# Substitutions in a minibinder against a DUF882 protein

The target is a DUF882 domain-containing protein from Nitrospirota, possibly represented here by a single domain.

Target sequence: MNTTDQSKWIWTRRAFLQISLVGTLLLSDRLVGPQPVQARELPEGRLTLVNVWTNERLDVTYRDEDGNYDLPALDDVNYLLRCHYTGEVGAIDVRVLEHVNLVQAKLGSRQEIHVISGFRSPEYNAMLVRTDRHVAKNSLHMQGQAIDLLIPGVPTTKLRQAALELQYGGIGSYKRSSYVHLDSGPFRHW

The binder is a 65-residue minibinder with this starting sequence: QEEDDDGYLTQEEFMKMIELFRQLMERLKNSGNPEEKVKRKEIYKFFAAFLQGGGYDDDDYDDYR

Backbone model:
């Protein structure tokens, strides 16, 4: 901290101006500075999602090339992934979107992703608990931390295997259904 | 492709069932018949439980609990 006094004075004025300028640029839809290495190693932050219950389709860039999340785009995702029973909108954890994106990138696919369930309202989850003894009272779907999906033309076994190899979060598959559960919890699978 | 894809429904059959369910819900929503509106909720419960995999939901085990 040898530079504390002189650089603190220069730092305070220049840092305030630079932080304010950078903050303004970061709030825009584009960054002009050098990109972090982590952002360049991630797949493009873009997904095409289809809500199978409403047939709504969203082609969205939720994270830009500098690794910044686009809040309006995330609002569009939250709406698309709303509870299909009640229509209630919950906040989707961006780590769920990244889990899906990484799986799709591992498969080499940019195809549309069909969403069977995203956010699950408490009313819907309670209905499921009452009709099936194995449904969780505190499902990660209720916290916006899970998504049930399929990719047309990609077998469920290949989708599941790609997710298993990533070990990013939780992974479930179901014998009677052709979809996979992905979540932002610890790695575990069923 | 064969029907050996791990389950009882192919992906195409599963997607078709969802489409048929969606069409049924729209028809019942638009019917104007009060008795059919009441039955919509019961039909929804049946299909939701079936299509959501029957409730083997391991996310019961939230790591924060």
């Amino acid at each position: 901290m040898n530079t504390t006094d002189q650089s603190k004075w220069i730092w305070t004025r220049r840092a305030f101006l630079q932080i304010s300028l950078v903050g303004t640029l970061l709030l825009s839809d584009r960054l002009v500075g050098p990109q972090p290495v982590q952002a360049r190693e991630l797949p493009e932050g873009r997904l095409t999602l289809v809500n199978v219950w409403t047939n709504e389709r969203l082609d969205v860039t939720y994270r830009d090339e500098d690794g910044n999340y686009d809040l309006p785009a995330l609002d569009d995702v939250n709406y698309l992934l709303r509870c299909h029973y009640t229509g209630e909108v919950g906040a989707i954890d961006v780590r769920v979107l990244e889990h899906v994106n990484l799986v799709q990138a591992k498969l080499g696919s940019r195809q549309e992703i069909h969403v069977i369930s995203g956010f699950r309202s408490p009313e819907y989850n309670a209905m499921l608990v009452r009709t099936d003894r194995h449904v969780a009272k505190n499902s990660l779907h209720m916290q916006g931390q899970a998504i049930d999906l399929l990719i047309p033309g990609v077998p469920t076994t290949k989708l599941r295997q790609a997710a298993l190899e990533l070990q990013y979060g939780g992974i479930g598959s179901y014998k009677r259904s052709s979809y996979v559960h992905l979540d932002s919890g610890p790695f575990r699978h069923w | 492709q064969e029907e050996d894809d791990d389950g009882y429904l192919t992906q195409e059959e599963f997607m078709k069932m969802i489409e048929l369910f969606r069409q049924l819900m729209e028809r019942l929503k638009n019917s104007g018949n009060p008795e059919e509106k009441v039955k919509r909720k019961e039909i929804y419960k049946f299909f939701a439980a079936f299509l959501q995999g029957g409730g083997y939901d391991d996310d019961d085990y939230d790591d924060y609990r």

The site consists largely of loops. It includes nonpolar target residues V52, W53, I116 and L150, the rings of H84, Y85 and Y124, and a more polar region containing R120, H134 and the segment from S173 to Y179.

In the starting binder, helix 1 contributes Q11, F14, M15, I18, F21 and R22. Helix 2 contributes Y44, K45, A48, L51 and Q52, and leads into an acidic tail. All structures and binding effects described here are computed, not measured.

Each trial is compared with the parent, the best design up to that point. Residues belong to the binder unless labelled as the target's.

## Trial 1: Q52R+G55T

Q52 hydrogen-bonds to target Y124 and Y179, while G55, in the tail, grazes target D132. Predicted binding is essentially unchanged, and the parent stays. In a shifted pose, R52 meets target V135 but lies near the like charge of target R120, and T55 finds no steady partner. New tail contacts may offset hydrogen bonds lost by R22 and Y44.

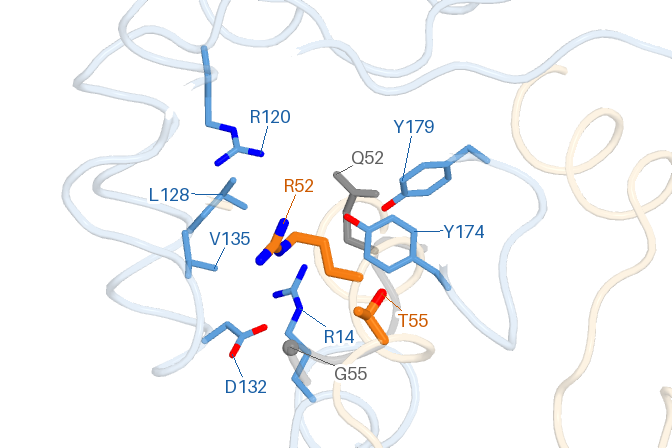
Q52R+G55T with target R120, V135 and Y179, showing old side chains in gray, new ones in orange and target residues in blue. The close-ups each come from a single predicted structure, whose polar contacts are dashed; the text follows the consensus of the predictions, so the two can differ.

## Trial 2: A48V+Y56M

A48 rests against target Y124, and Y56 against target H134. The variant is expected to bind about as well as the parent and is not kept. The larger V48 also reaches target W53 and H84, but M56 only brushes target H134, so gain and loss may cancel.

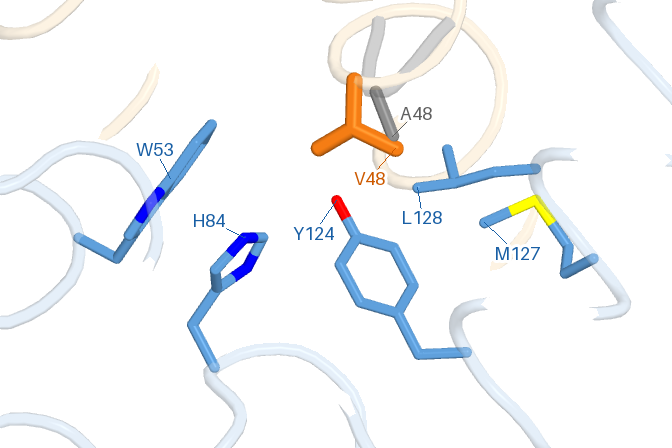
A48V with target W53, H84 and Y124.

## Trial 3: D6Q+Y61W

Neither loop residue has a steady target contact. The substitutions leave predicted binding about level and are dropped. Although the pose shifts, Q6 and W61 also lack lasting partners, which probably explains the indifference.

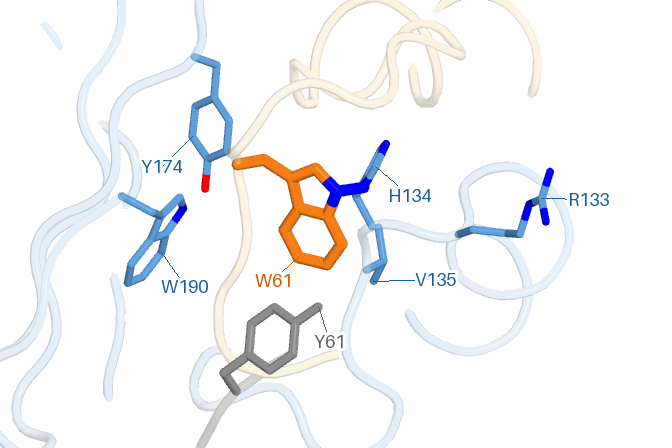
Y61W with target H134, Y174 and W190.

## Trial 4: Y56I+D62S

In the tail, Y56 lies against target H134 and D62 is unengaged. No appreciable change in binding is predicted, so the parent remains. I56 gives up most of the histidine contact, perhaps compensated by A49 settling against target T131.

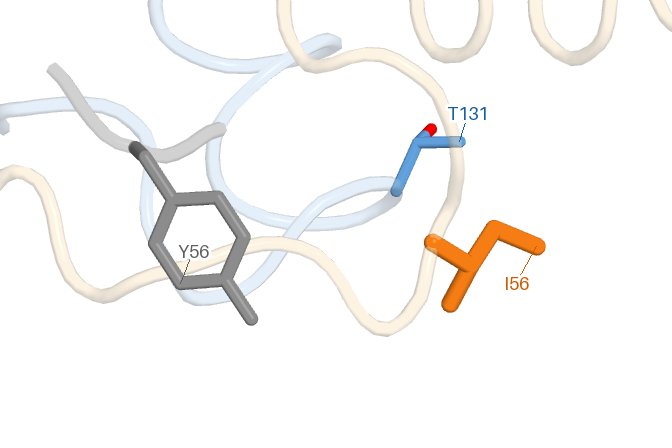
Y56I with target T131.

## Trial 5: K41M+D59S

K41, in helix 2, grazes target Y85, and D59 grazes target A136. Expected binding matches the parent's, and neither substitution is retained. M41 packs against target Y85, possibly balancing a lost hydrogen bond between Y44 and target H84. S59 only skims target W190.

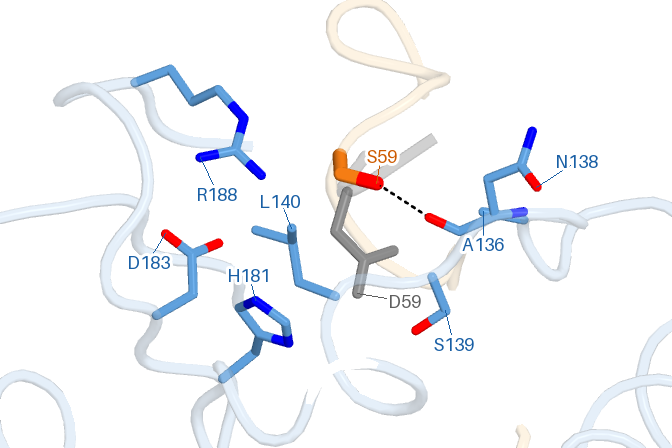
D59S with target A136, N138 and S139.

## Trial 6: T10N+Q11E

T10 lightly touches target S178, while Q11 hydrogen-bonds to the backbone of target I151, G153 and V154. The pair is predicted to weaken binding and is rejected. The variant cannot be placed reliably, leaving its contacts unknown. One plausible cause is that glutamate, unlike glutamine, cannot donate hydrogen bonds to backbone carbonyls, although T10N may contribute.

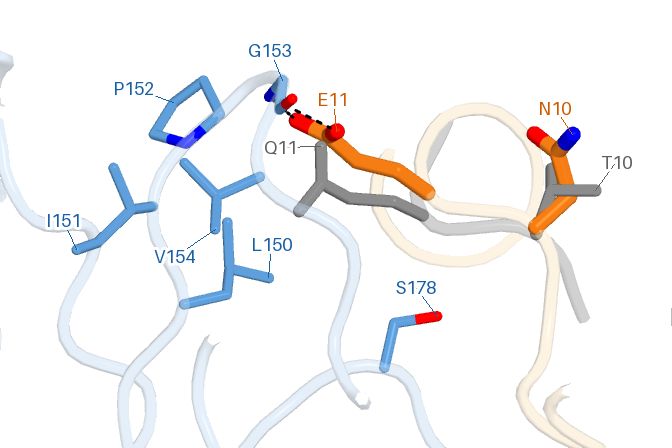
T10N+Q11E with target I151, G153, V154 and S178.

## Trial 7: K45E+G54Y

In helix 2, K45 contacts target M127 and G54 grazes target D132. This variant is expected to be a stronger binder and becomes the parent. E45 keeps the methionine contact and hydrogen-bonds to target Y85, whereas Y54 only brushes target R176 and S177. The pose shifts, bringing A48 to target W53 and Q52 to target D148. A carboxylate suits a tyrosine hydroxyl, but either substitution could drive the gain.

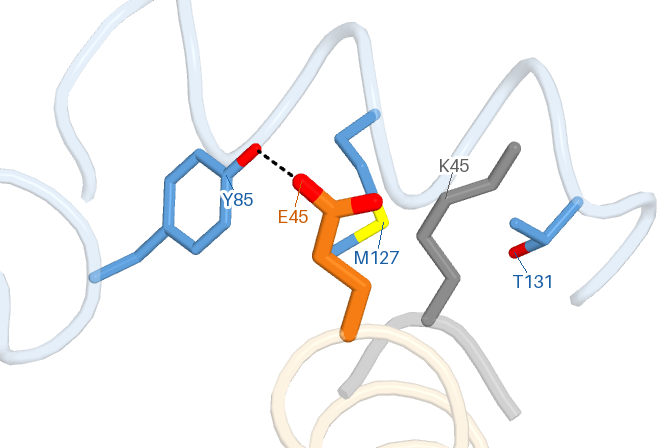
K45E with target Y85, M127 and T131.

## Trial 8: G55D+Y64L

G55 skims target Y174 and S177, and Y64 lies along target R188. The design is predicted to bind more weakly and is set aside. L64 touches target R188 and W190, while D55 makes only marginal contact. Q52 and R65 lose backbone hydrogen bonds and Y56 leaves target Y174, suggesting a disturbed tail.

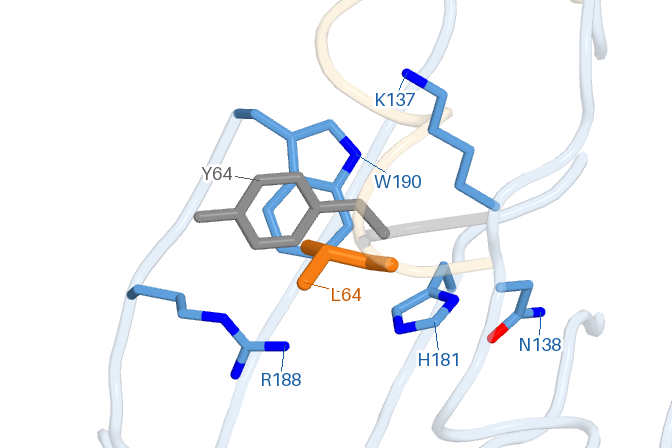
Y64L with target R188 and W190.

## Trial 9: D62E+D63L

Both aspartates graze target A136, and D63 also target N138. Weaker binding is predicted, so the parent stands. E62 has no steady partner, and L63 only just reaches target L140 and R188. The cost may be indirect, since A48 leaves target W53 and Q52 loses its hydrogen bonds to target D148 and Y179.

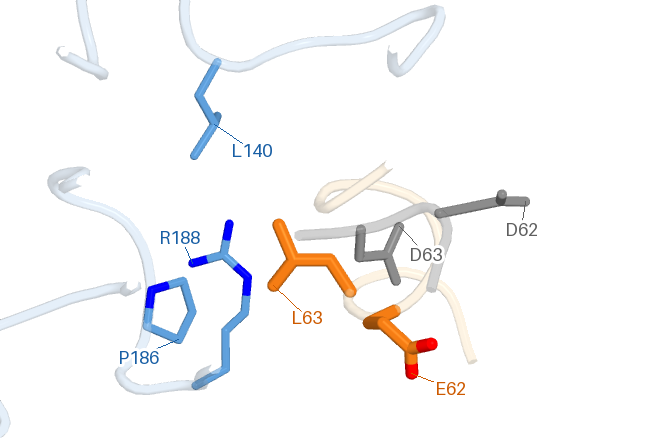
D62E+D63L with target L140, P186 and R188.

## Trial 10: Q11Y+Q52W+D60W

Q11 hydrogen-bonds to the target backbone, Q52 bonds to target D148 and Y179, and D60 touches target Y174. The variant is expected to be a far weaker binder and is discarded. No dependable pose emerges. Bulky rings probably fit poorly where the glutamines made polar contacts, but the three effects cannot be separated.

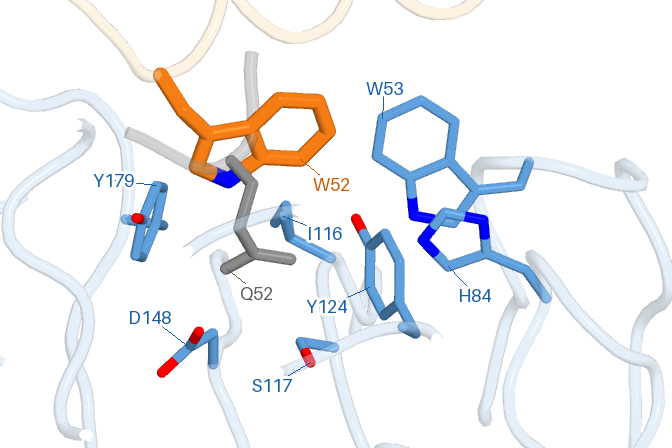
Q52W, laid onto the parent's pose, with target Y124, D148 and Y179.

## Trial 11: Q52R+D58E

Q52 touches target L128 alongside its two hydrogen bonds, and D58 hydrogen-bonds to target H134. These substitutions are predicted to weaken binding and are not adopted. R52 forms salt bridges with target D132 and D148 but again approaches target R120. E58 disengages, and E45 loses target Y85 as the pose shifts. Repulsion and lost contacts apparently outweigh the salt bridges.

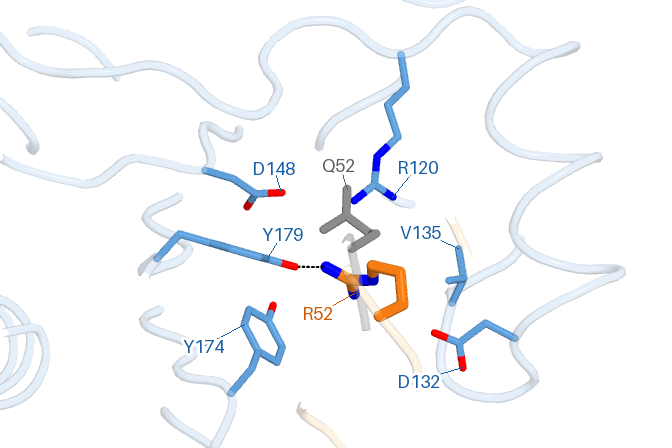
Q52R with target R120, D132 and D148.

## Trial 12: I18F+Y64D

I18 contacts target V52, and Y64 target R188. The resulting design is predicted to bind more tightly, and both substitutions carry forward. F18 spans target V52 and W53, and the shifted pose brings Y44 and F47 against that same tryptophan. D64 forms a salt bridge with target R188 and a backbone hydrogen bond to target S139. Aromatic packing and charge pairing may both help.

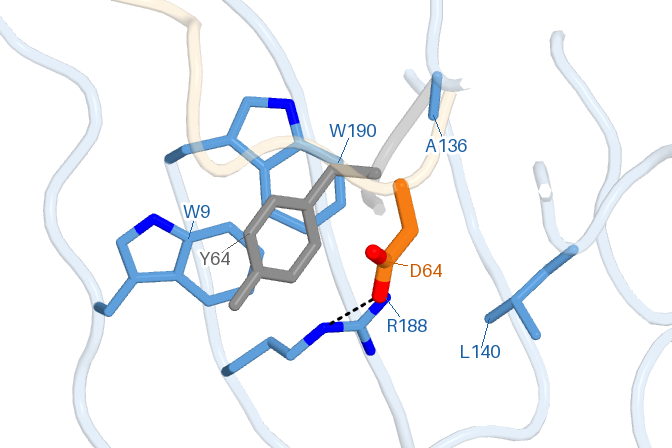
Y64D with target L140, R188 and W190.

## Trial 13: Y8H+D62P+R65Q

Y8 rests on target R176, D62 is unengaged, and R65 contacts target R120, A136, S139 and Y174. Together the substitutions are predicted to strengthen binding, giving a new parent. H8 hydrogen-bonds to target S178 and the backbone of target K175. P62 and Q65 both meet target W190, and Q65 hydrogen-bonds to target H134, S139, Y174 and W190. Both ends of the binder appear better anchored, though no single substitution can be credited.

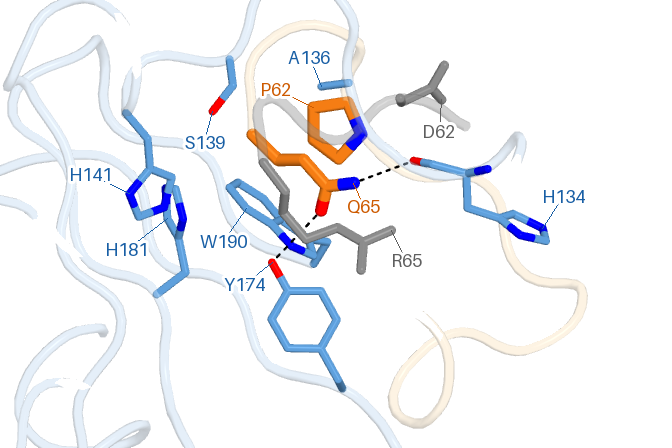
D62P+R65Q with target H134, S139, Y174 and W190.

## Trial 14: M15L+D58E

M15 sits against target L150 and P152, while D58 now has no steady contact. Tighter binding is predicted, and this variant replaces the parent. L15 keeps target L150 and exchanges target P152 for H114, while E58 merely brushes target R133 and H134. Leucine may fit this surface better, but such modest contact changes do not clearly explain the gain.

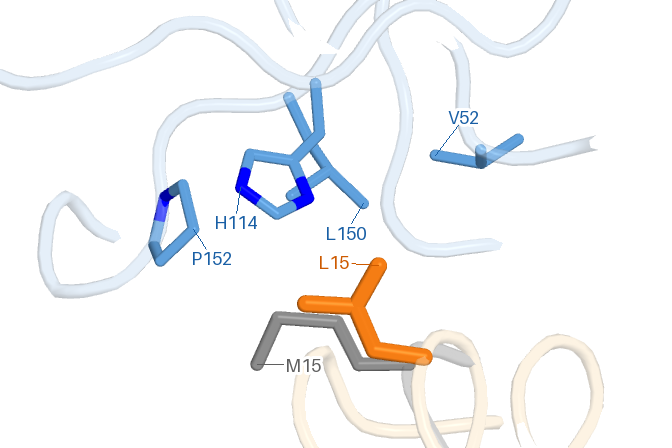
M15L with target H114, L150 and P152.

## Trial 15: F14L+K37E+G55T

F14 covers target I116, L150 and Y179, K37 in helix 2 has no steady partner, and G55 shares a backbone hydrogen bond with target K175. The variant is expected to be a weaker binder and is dropped. L14 retains only target L150, and neither E37 nor T55 engages. Reduced hydrophobic packing and the lost backbone bond are both plausible causes.

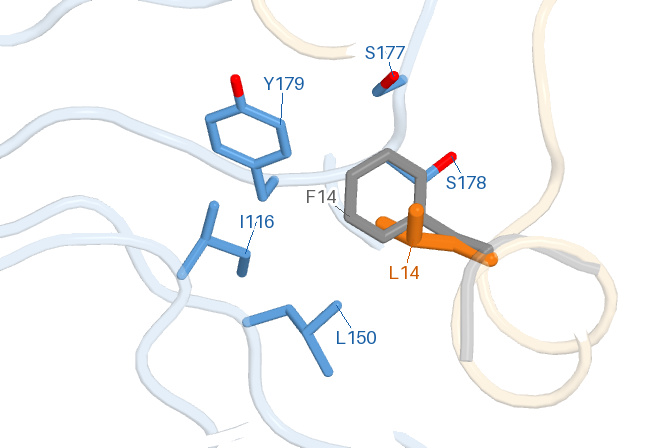
F14L with target I116, L150 and Y179.

## Trial 16: Y44S+G55T

Y44 nestles against target W53, H84 and Y85 and hydrogen-bonds to the histidine, while G55 bonds to target K175. The design is predicted to bind far more weakly, leaving the parent in place. S44 keeps only target Y85, and T55 trades its backbone bond for contacts with target Y174 and Y179. Losing the tyrosine probably matters most, although G55T may share the blame.

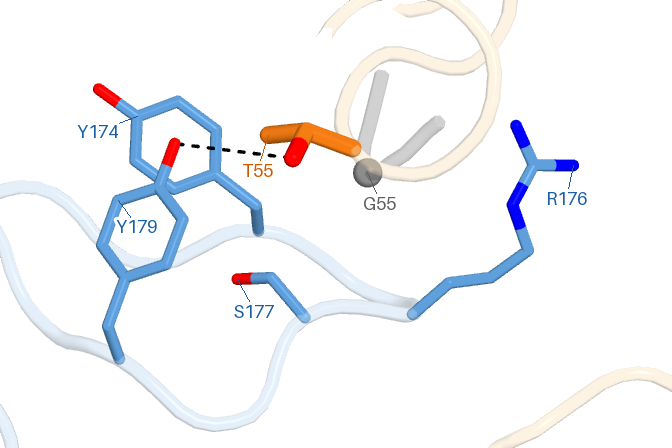
G55T with target Y174, R176, S177 and Y179.

## Trial 17: F14Y+A49N+P62N

F14 lies on target I116, L150 and Y179, A49 on target T131, and P62 on target W190. This combination is predicted to weaken binding and is rejected. Y14 preserves the ring's contacts and N49 adds a hydrogen bond to target T131, but N62 loses the tryptophan. L9 and Q11 also lose backbone bonds and F47 leaves target W53, so the cost may be spread across the interface.

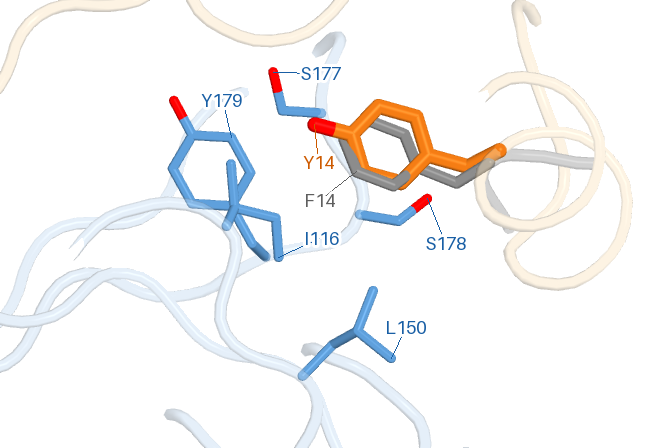
F14Y with target I116, L150, S178 and Y179.

## Trial 18: L51I+Q52R+D63E

L51 grazes target Y179, and D63 the target loop from A136 to S139. Q52 now hydrogen-bonds to target R120 and touches target L128. A weaker binder is expected, and the parent is retained. I51 remains peripheral and E63 disengages. R52 replaces the bond to target R120 with a likely repulsion, and G55 loses its bond to target K175.

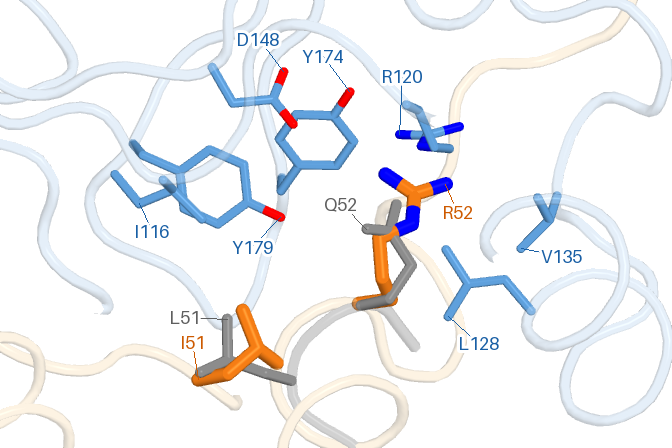
L51I+Q52R with target I116, R120, L128 and V135.

## What the predictions favor

The best design comes from trial 14 and carries Y8H+M15L+I18F+K45E+G54Y+D58E+D62P+Y64D+R65Q. It is predicted to bind far more tightly than the starting design, with a confidently modelled interface.

Final sequence: QEEDDDGHLTQEEFLKMFELFRQLMERLKNSGNPEEKVKRKEIYEFFAAFLQGYGYDEDDYPDDQ

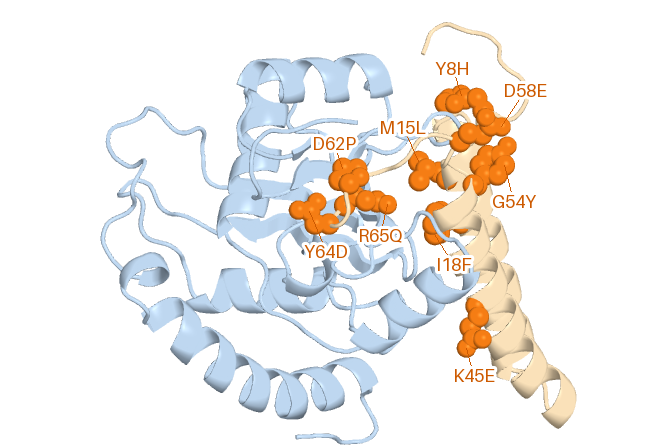
The final complex, with the target in pale blue, the binder in pale orange and side chains that differ from the start as orange spheres.

Because substitutions always come in groups, preferences at single positions are inferences. The predictions favor an aromatic cluster of F18, F21, Y44 and F47 around target W53, with F14 and L15 covering the surface around target L150. Polar contacts border this core: Q11 offers an amide to the target backbone, R22 bonds to the backbone of target V52, H8 to target K175 and S178, and E45 to target Y85. Near target R120, neutral glutamine is favored at position 52. In the tail, the favored arrangement has glycine at 55, P62 and Q65 against target W190, and an acid at 64 facing target R188.

The predictions discourage shrinking the aromatic side chains at 14 and 44, or replacing Q11 with an acid or a bulky ring. Variants with arginine or tryptophan at 52, or without glycine at 55, at best match their parent. New contacts tend to be favored only when the rest of the interface largely survives them.